# Shaping a minibinder for a Rhizobium isochorismatase family protein

An arginine in a loop of the target, hydrogen-bonded to the backbone of a binder loop, is the most distinctive residue of this site. The target is an isochorismatase family protein from Rhizobium, and its partner is an 85-residue minibinder. All structures and binding effects here are computed, and none has been tested by experiment.

Target sequence: MGGSHIVALRSSLPSFACPDHDGTGVDTLVVAGASTSGCVRATVMDAVQSGFNVLVPADCCADRALAPHEANLYDMHQKYADVTDADHIERWFFSL

Starting binder: QKKEELLLILRELFKFAREKAKEYIEEAKKKDPNEPIPDYVFIIYISRDGLIVQPYEYDDDDDKPVSITFVFNYNNPPFYFFELN

Predicted structure:
């Protein structure tokens, strides 16, 4: 459903963007999209398993039904990712 | 200065992502629950040195995602930059 592109993209990243022994590359992903319960959830799970820190801007995610949308955001936030909003991610990025 | 430029790009990406999420909901309202709506994801890779953006969109009849990747480095050139669809 969409998780496999994380592995492919990781292998194609420039050397300055790839994590290494000292963590000097890309270590954080922001994942947004639709559906929250479908490709977003699958992508987040793959990214976490690939070793990334994952941020999810809930205001940039959608699902056809509210219940699966909220349940999947809750599940992701509890164990796997930081579910927040786009404004918070912007502030975090600026603070780096 | 480059960090401010990257922040503006990030804001535009989030603006676009919110607009697309709205479009998805509006399309869902028009369709029967059994009619498919293509899934999509935006992936923004973040480092201290830059951003890489990869949007994916899936077609019901085609398993090949559409991928656009932004890679930019606000501390060290060169940048890799691809436009969003």
């Amino acid at each position: 459903m969409g998780g496999s592109h994380i592995v492919a993209l990781r292998s194609s990243l420039p050397s300055f963007a790839c994590p290494d022994h000292d963590g000097t590359g890309v270590d954080t992903l922001v994942v947004a999209g639709a559906s929250t319960s479908g490709c977003v959830r699958a992508t987040v799970m793959d990214a976490v398993q690939s070793g990334f820190n994952v941020l999810v801007p809930a205001d940039c995610c959608a699902d056809r039904a509210l219940a699966p949308h909220e349940a999947n955001l809750y599940d992701m936030h509890q164990k796997y990712a930081d579910v927040t909003d786009a404004d918070h991610i912007e502030r975090w990025f600026f603070s780096l | 200065q480059k960090k401010e430029e990257l922040l503006l790009i990030l804001r535009e990406l989030f603006k676009f992502a919110r607009e697309k999420a709205k479009e998805y909901i509006e399309e869902a309202k028009k369709k029967d629950p059994n009619e498919p709506i293509p899934d999509y994801v935006f992936i923004i890779y973040i480092s201290r040195d830059g951003l890489i953006v990869q949007p994916y969109e899936y077609d019901d009849d085609d398993d090949k995602p559409v991928s656009i990747t932004f890679v930019f480095n606000y501390n060290n050139p060169p940048f890799y930059f691809f436009e969003l669809n």

That arginine is target R64. The binder's first strand pairs with target T28, V30, A32 and A34, while its first helix runs from target F93 and F94 past E90 to the loop spanning D59 to R64. Each design is built from the best one so far, called the parent, and every change is in the binder.

## 1. D39N and Y45K

The predicted affinity of the D39N and Y45K design comes out even with the parent's. In the loop before the first strand, N39 keeps the hydrogen bond to the backbone of target S35 but loses that to C39. On the strand, K45 retains target V26 and L29 while giving up the tyrosine's contacts with L9, L13 and F52. The binder also shifts, which may offset these losses.

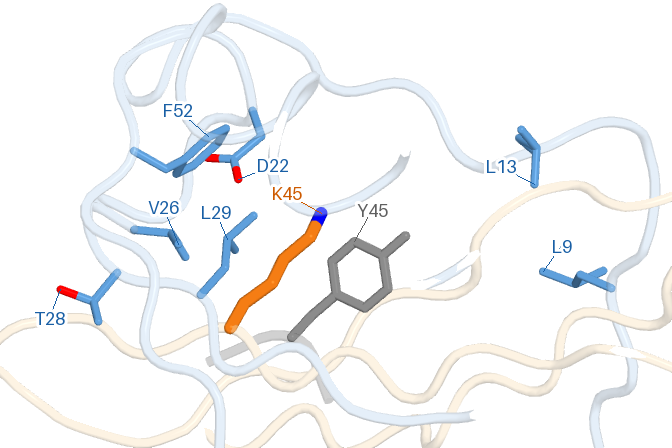
Y45K near target L9, L13, V26, L29 and F52, with the old side chain gray, the new one orange and target residues blue. Only one of the repeated predictions is pictured each time, with dashes for its possible hydrogen bonds; only those that persist from model to model count as bonds in the text.

## 2. D39H and Q54Y

With D39H and Q54Y, the design is modelled as neither stronger nor weaker than the parent. H39 still touches target C39 but lacks the aspartate's hydrogen bonds, suggesting that they are dispensable. On the second strand, Y54 rests against target L9, as the glutamine does.

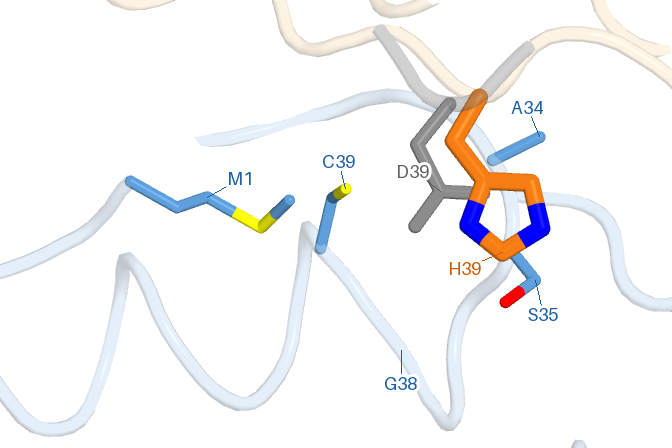
D39H beside target A34, S35 and C39.

## 3. I43F and I52E

With I43F and I52E in place, the binder is expected to bind about the same. On the first strand, F43 keeps target L29 and T43 and trades H5 and I6 for V31. On the second, E52 leaves target L13 and A17 and only grazes P14. The binder settles differently, apparently accommodating both the ring and the charge.

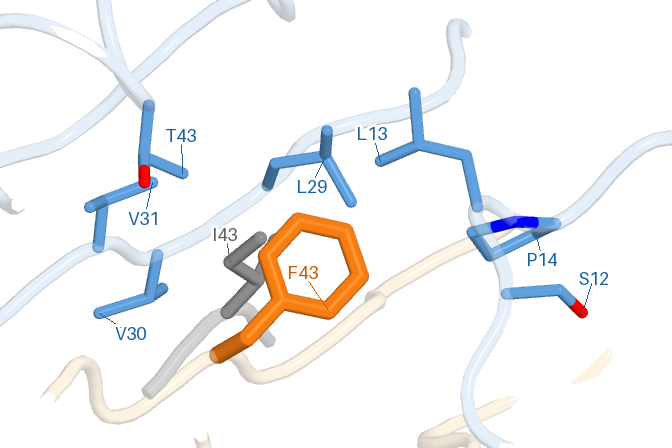
I43F among target L29, V31 and T43.

## 4. Y40F and V41I

Predicted binding holds steady with Y40F and V41I, both on the first strand. F40 preserves the contacts with target G33 and A34, including a backbone hydrogen bond that needs no tyrosine hydroxyl. The larger I41 adds target H5, V31 and T43 to the valine's C39 and V40, yet the pair brings no clear benefit.

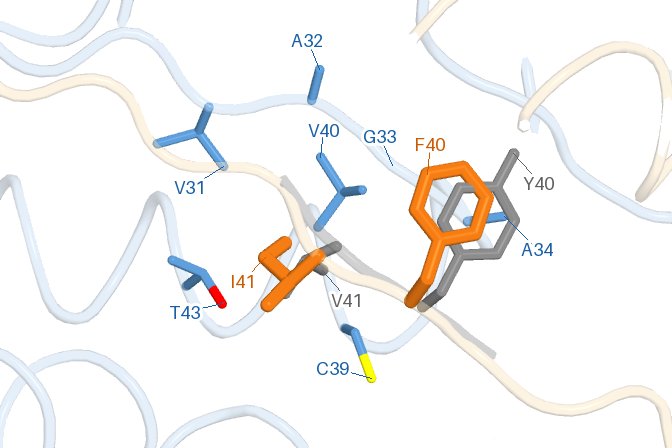
V41I and Y40F with target V31, G33, A34, C39, V40 and T43.

## 5. L6K and A28Q

The computed effect of L6K and A28Q, both in the first helix, is flat. K6 lies against target F93 as the leucine does, probably through its hydrocarbon stem. Q28 meets target R64 more fully than alanine, but the binder moves and its D32 and E35 lose their backbone hydrogen bonds to that arginine.

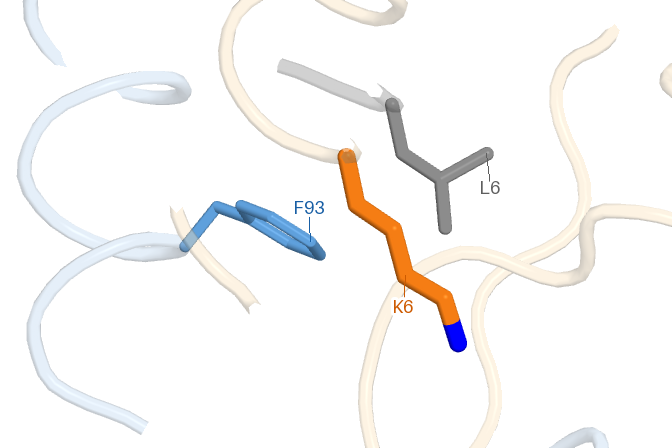
L6K next to target F93.

## 6. L7Q and R18Y

Set against the parent, L7Q with R18Y comes out level in predicted affinity. In the first helix, Q7 keeps target F94 but loses E90 and F93. Y18 touches target D59 without the arginine's salt bridge or its contact with C60. The contacts do not explain why these losses cost so little.

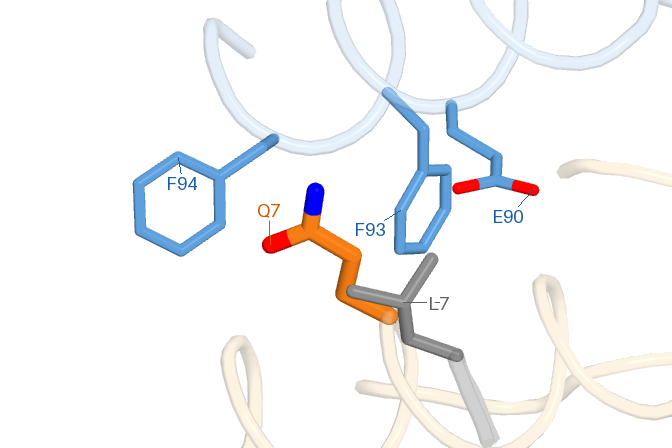
L7Q near target E90, F93 and F94.

## 7. F14M and V41E

The design carrying F14M and V41E is predicted to bind no more and no less tightly. In the helix, M14 keeps target V30, A86 and E90, exchanging C60 and I89 for P57. On the strand, E41 gives up target V40 and hydrogen-bonds to T43, which may help compensate for placing a charge in mostly nonpolar surroundings.

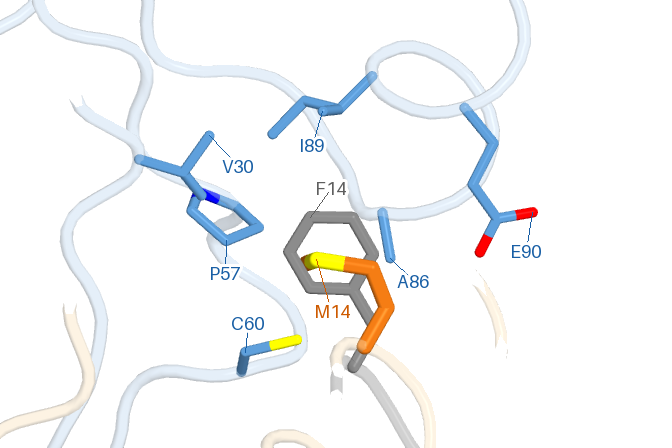
F14M among target V30, P57, C60, A86, I89 and E90.

## 8. Y24F and Y45L

With Y24F and Y45L, the modelled binder holds the target about as well as the parent. Helix residue F24 keeps the tyrosine's partners, target A34 and A62 through R64, and adds S35. Strand residue L45 retains target L9, V26 and L29, swapping L13 and F52 for F16. Since lysine is also tolerated, position 45 seems not to need a ring in this parent.

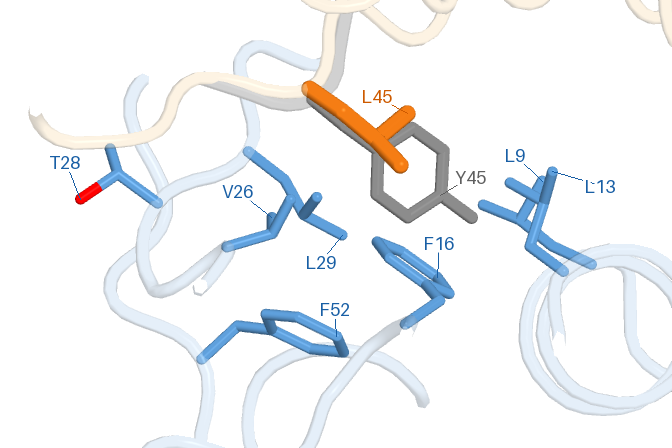
Y45L with target L9, L13, F16, V26, L29 and F52.

## 9. P55L and Y56D

With P55L and Y56D on the second strand, predicted binding improves. Neither proline nor leucine at 55 makes a lasting target contact, and D56 only brushes target H5, against which the tyrosine rests. Elsewhere, binder K3 gains packing and a hydrogen bond with target F93, and binder A21 reaches target C60 as binder F14 and R18 leave it.

The local contacts do not explain the gain. Replacing proline restores a backbone NH and may regularize the strand, but neither change is tested alone. Both carry forward into the new parent.

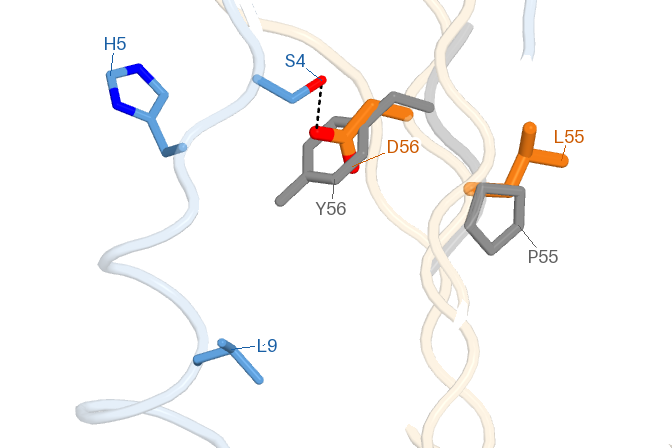
Y56D and P55L with target S4, H5 and L9.

## 10. K31R and D49S

The loop changes K31R and D49S have a neutral computed effect, and the parent stays. R31, like the lysine, only skims target R64. S49 turns the aspartate's marginal contact with target F16 into a hydrogen bond to its backbone, perhaps worth little because water competes for such bonds.

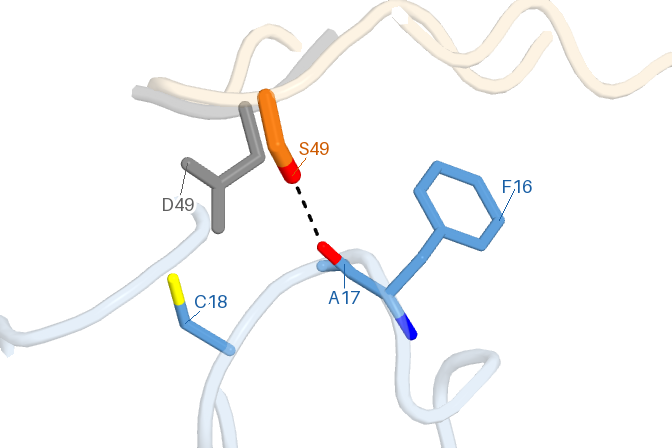
D49S near target F16, A17 and C18.

## 11. D32Q and F81L

The predicted affinity of the D32Q and F81L design matches the parent's. Loop position 32 bonds to target R64 through its backbone, which glutamine supplies as well as aspartate. On the fourth strand, F81 has no persistent partner, and L81 only just reaches target S12, L13 and P14.

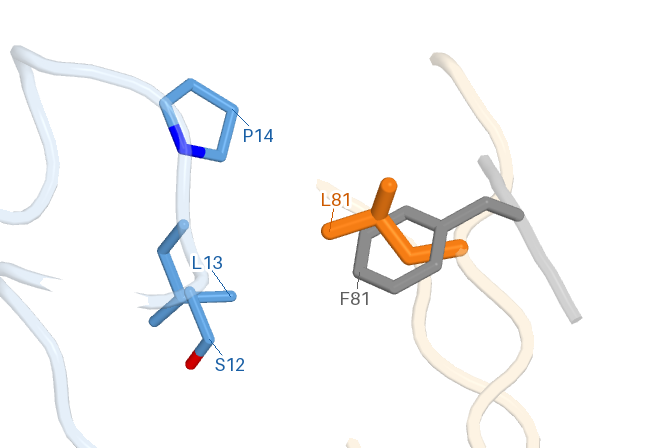
F81L near target S12, L13 and P14.

## 12. L6M and A21N

The design with L6M and A21N, both in the first helix, is predicted to be a stronger binder than its parent. M6 keeps the leucine's contact with target F93. Where alanine simply touches target C60, N21 hydrogen-bonds to its backbone and leans on A62. Binder F14 and R18 also regain target C60, although binder A17 loses it.

An amide suits the exposed backbone of a loop, so N21 is a plausible source of the gain, but its effect cannot be separated from that of M6. This design becomes the parent.

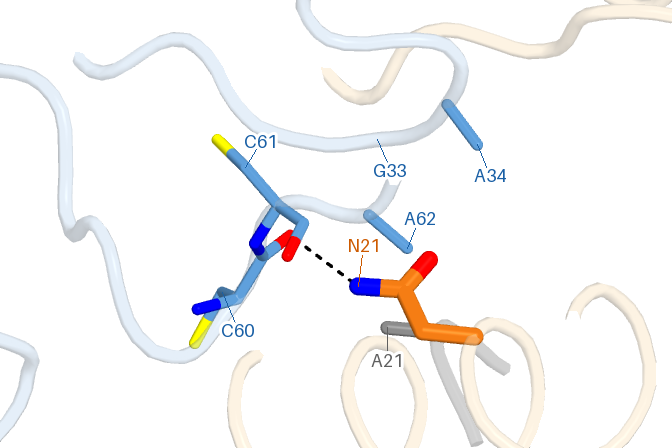
A21N beside target C60, C61 and A62.

## 13. P36G and Y74M

With P36G and Y74M in place, the binder is expected to bind worse, so the parent is kept. Both positions lie in loops and lose only glancing contacts, P36 with target R64 and Y74 with target F93. Binder R48 also loses its backbone pairing with target G25. Glycine may loosen the loop that holds the target arginine, though the loss of the tyrosine could matter too.

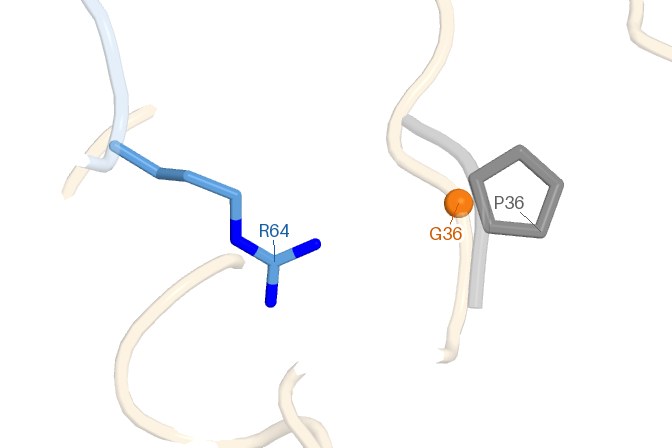
P36G next to target R64.

## 14. Y24F and I25E

The helix changes Y24F and I25E leave predicted binding steady. F24 adds target A62 and R64 to the tyrosine's A34 and D63, while E25 touches target A62 as the isoleucine does. As in design 8, the hydroxyl at 24 appears unnecessary.

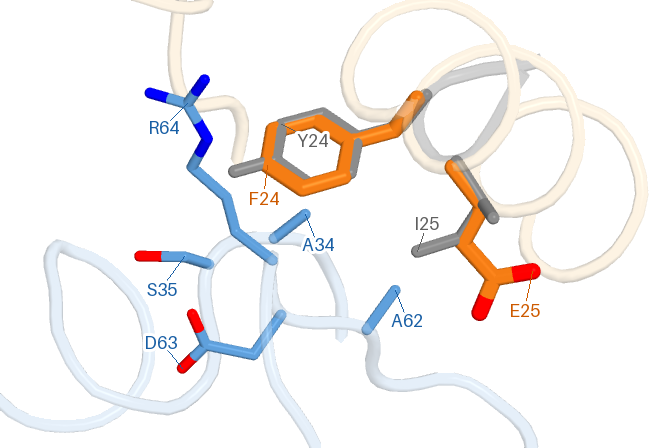
Y24F and I25E with target A34, A62, D63 and R64.

## 15. F81Y and E83S

For F81Y and E83S on the fourth strand, the computed outcome is flat. In this parent F81 rests on target L13, whereas Y81 merely grazes P14. S83 gives up the glutamate's salt bridge to target R10. Binder R48 again loses its bond to target G25, so that loss alone is unlikely to explain design 13.

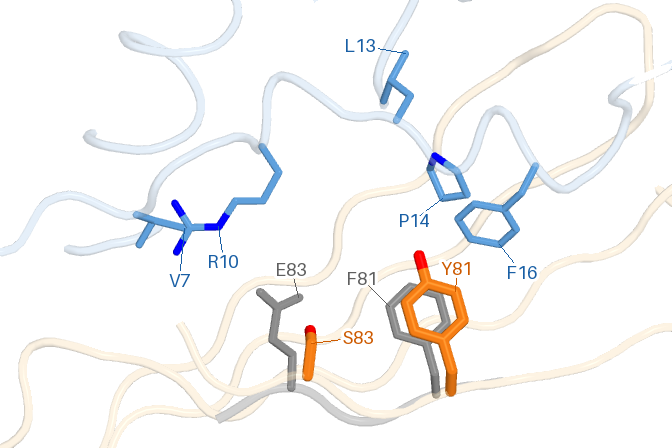
F81Y and E83S near target R10, L13 and P14.

## 16. F42L and Q54N

F42L with Q54N comes out even with the parent in predicted affinity. On the first strand, L42 preserves both packing and backbone pairing with target A32. On the second, the shorter N54 loses the glutamine's hydrogen bonds to the backbone of target H5 and V7, seemingly at little cost.

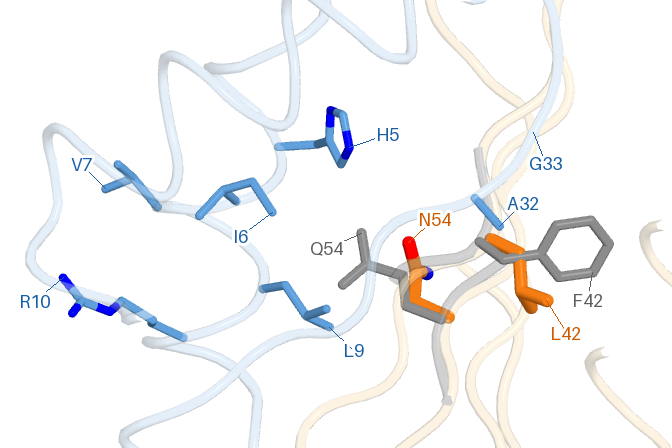
F42L and Q54N with target H5, V7 and A32.

## What the predictions favor

The best overall is design 12, which carries L6M, A21N, P55L and Y56D. It is predicted to bind better than the starting binder, with a confidently modelled interface.

Final binder: QKKEEMLLILRELFKFAREKNKEYIEEAKKKDPNEPIPDYVFIIYISRDGLIVQLDEYDDDDDKPVSITFVFNYNNPPFYFFELN

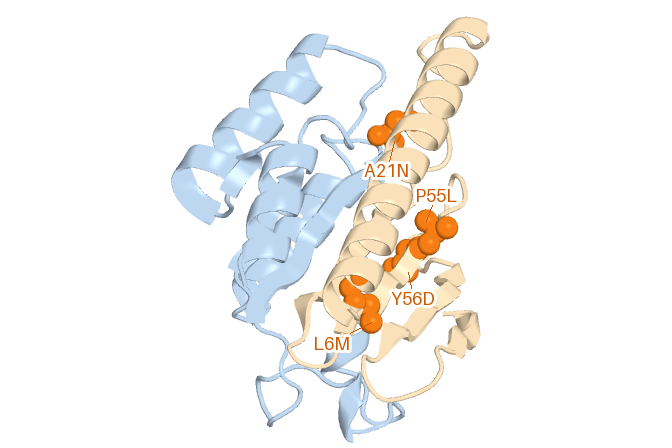
The final complex, with the target pale blue, the binder pale orange and the side chains that differ from the start as orange spheres.

The favored interface rests on a strand and a helix. Binder positions 40, 42, 44 and 46 pair through their backbones with target A34, A32, V30 and T28. They carry aromatic or aliphatic side chains, with some latitude at 40 and 42. Along the helix, nonpolar binder M6, L7 and L10 cover target F93, and a large nonpolar residue at 14 fits among target V30, A86 and I89. Binder R11 and R18 form salt bridges with target E90 and D59, though the latter appears replaceable. Positions 10, 11, 44 and 46 are never varied, so their roles are inferred from contacts alone.

The predictions favor asparagine at 21, reaching the backbone of target C60, together with methionine at 6. They also favor leucine at 55 together with aspartate at 56, which hydrogen-bonds to target S4 in the final model. They disfavor combining glycine at 36, in the loop that cradles target R64, with methionine at 74, so proline and tyrosine are the safer choices there. Elsewhere, an added contact or hydrogen bond often leaves predicted binding unchanged and should not be taken as an improvement in itself.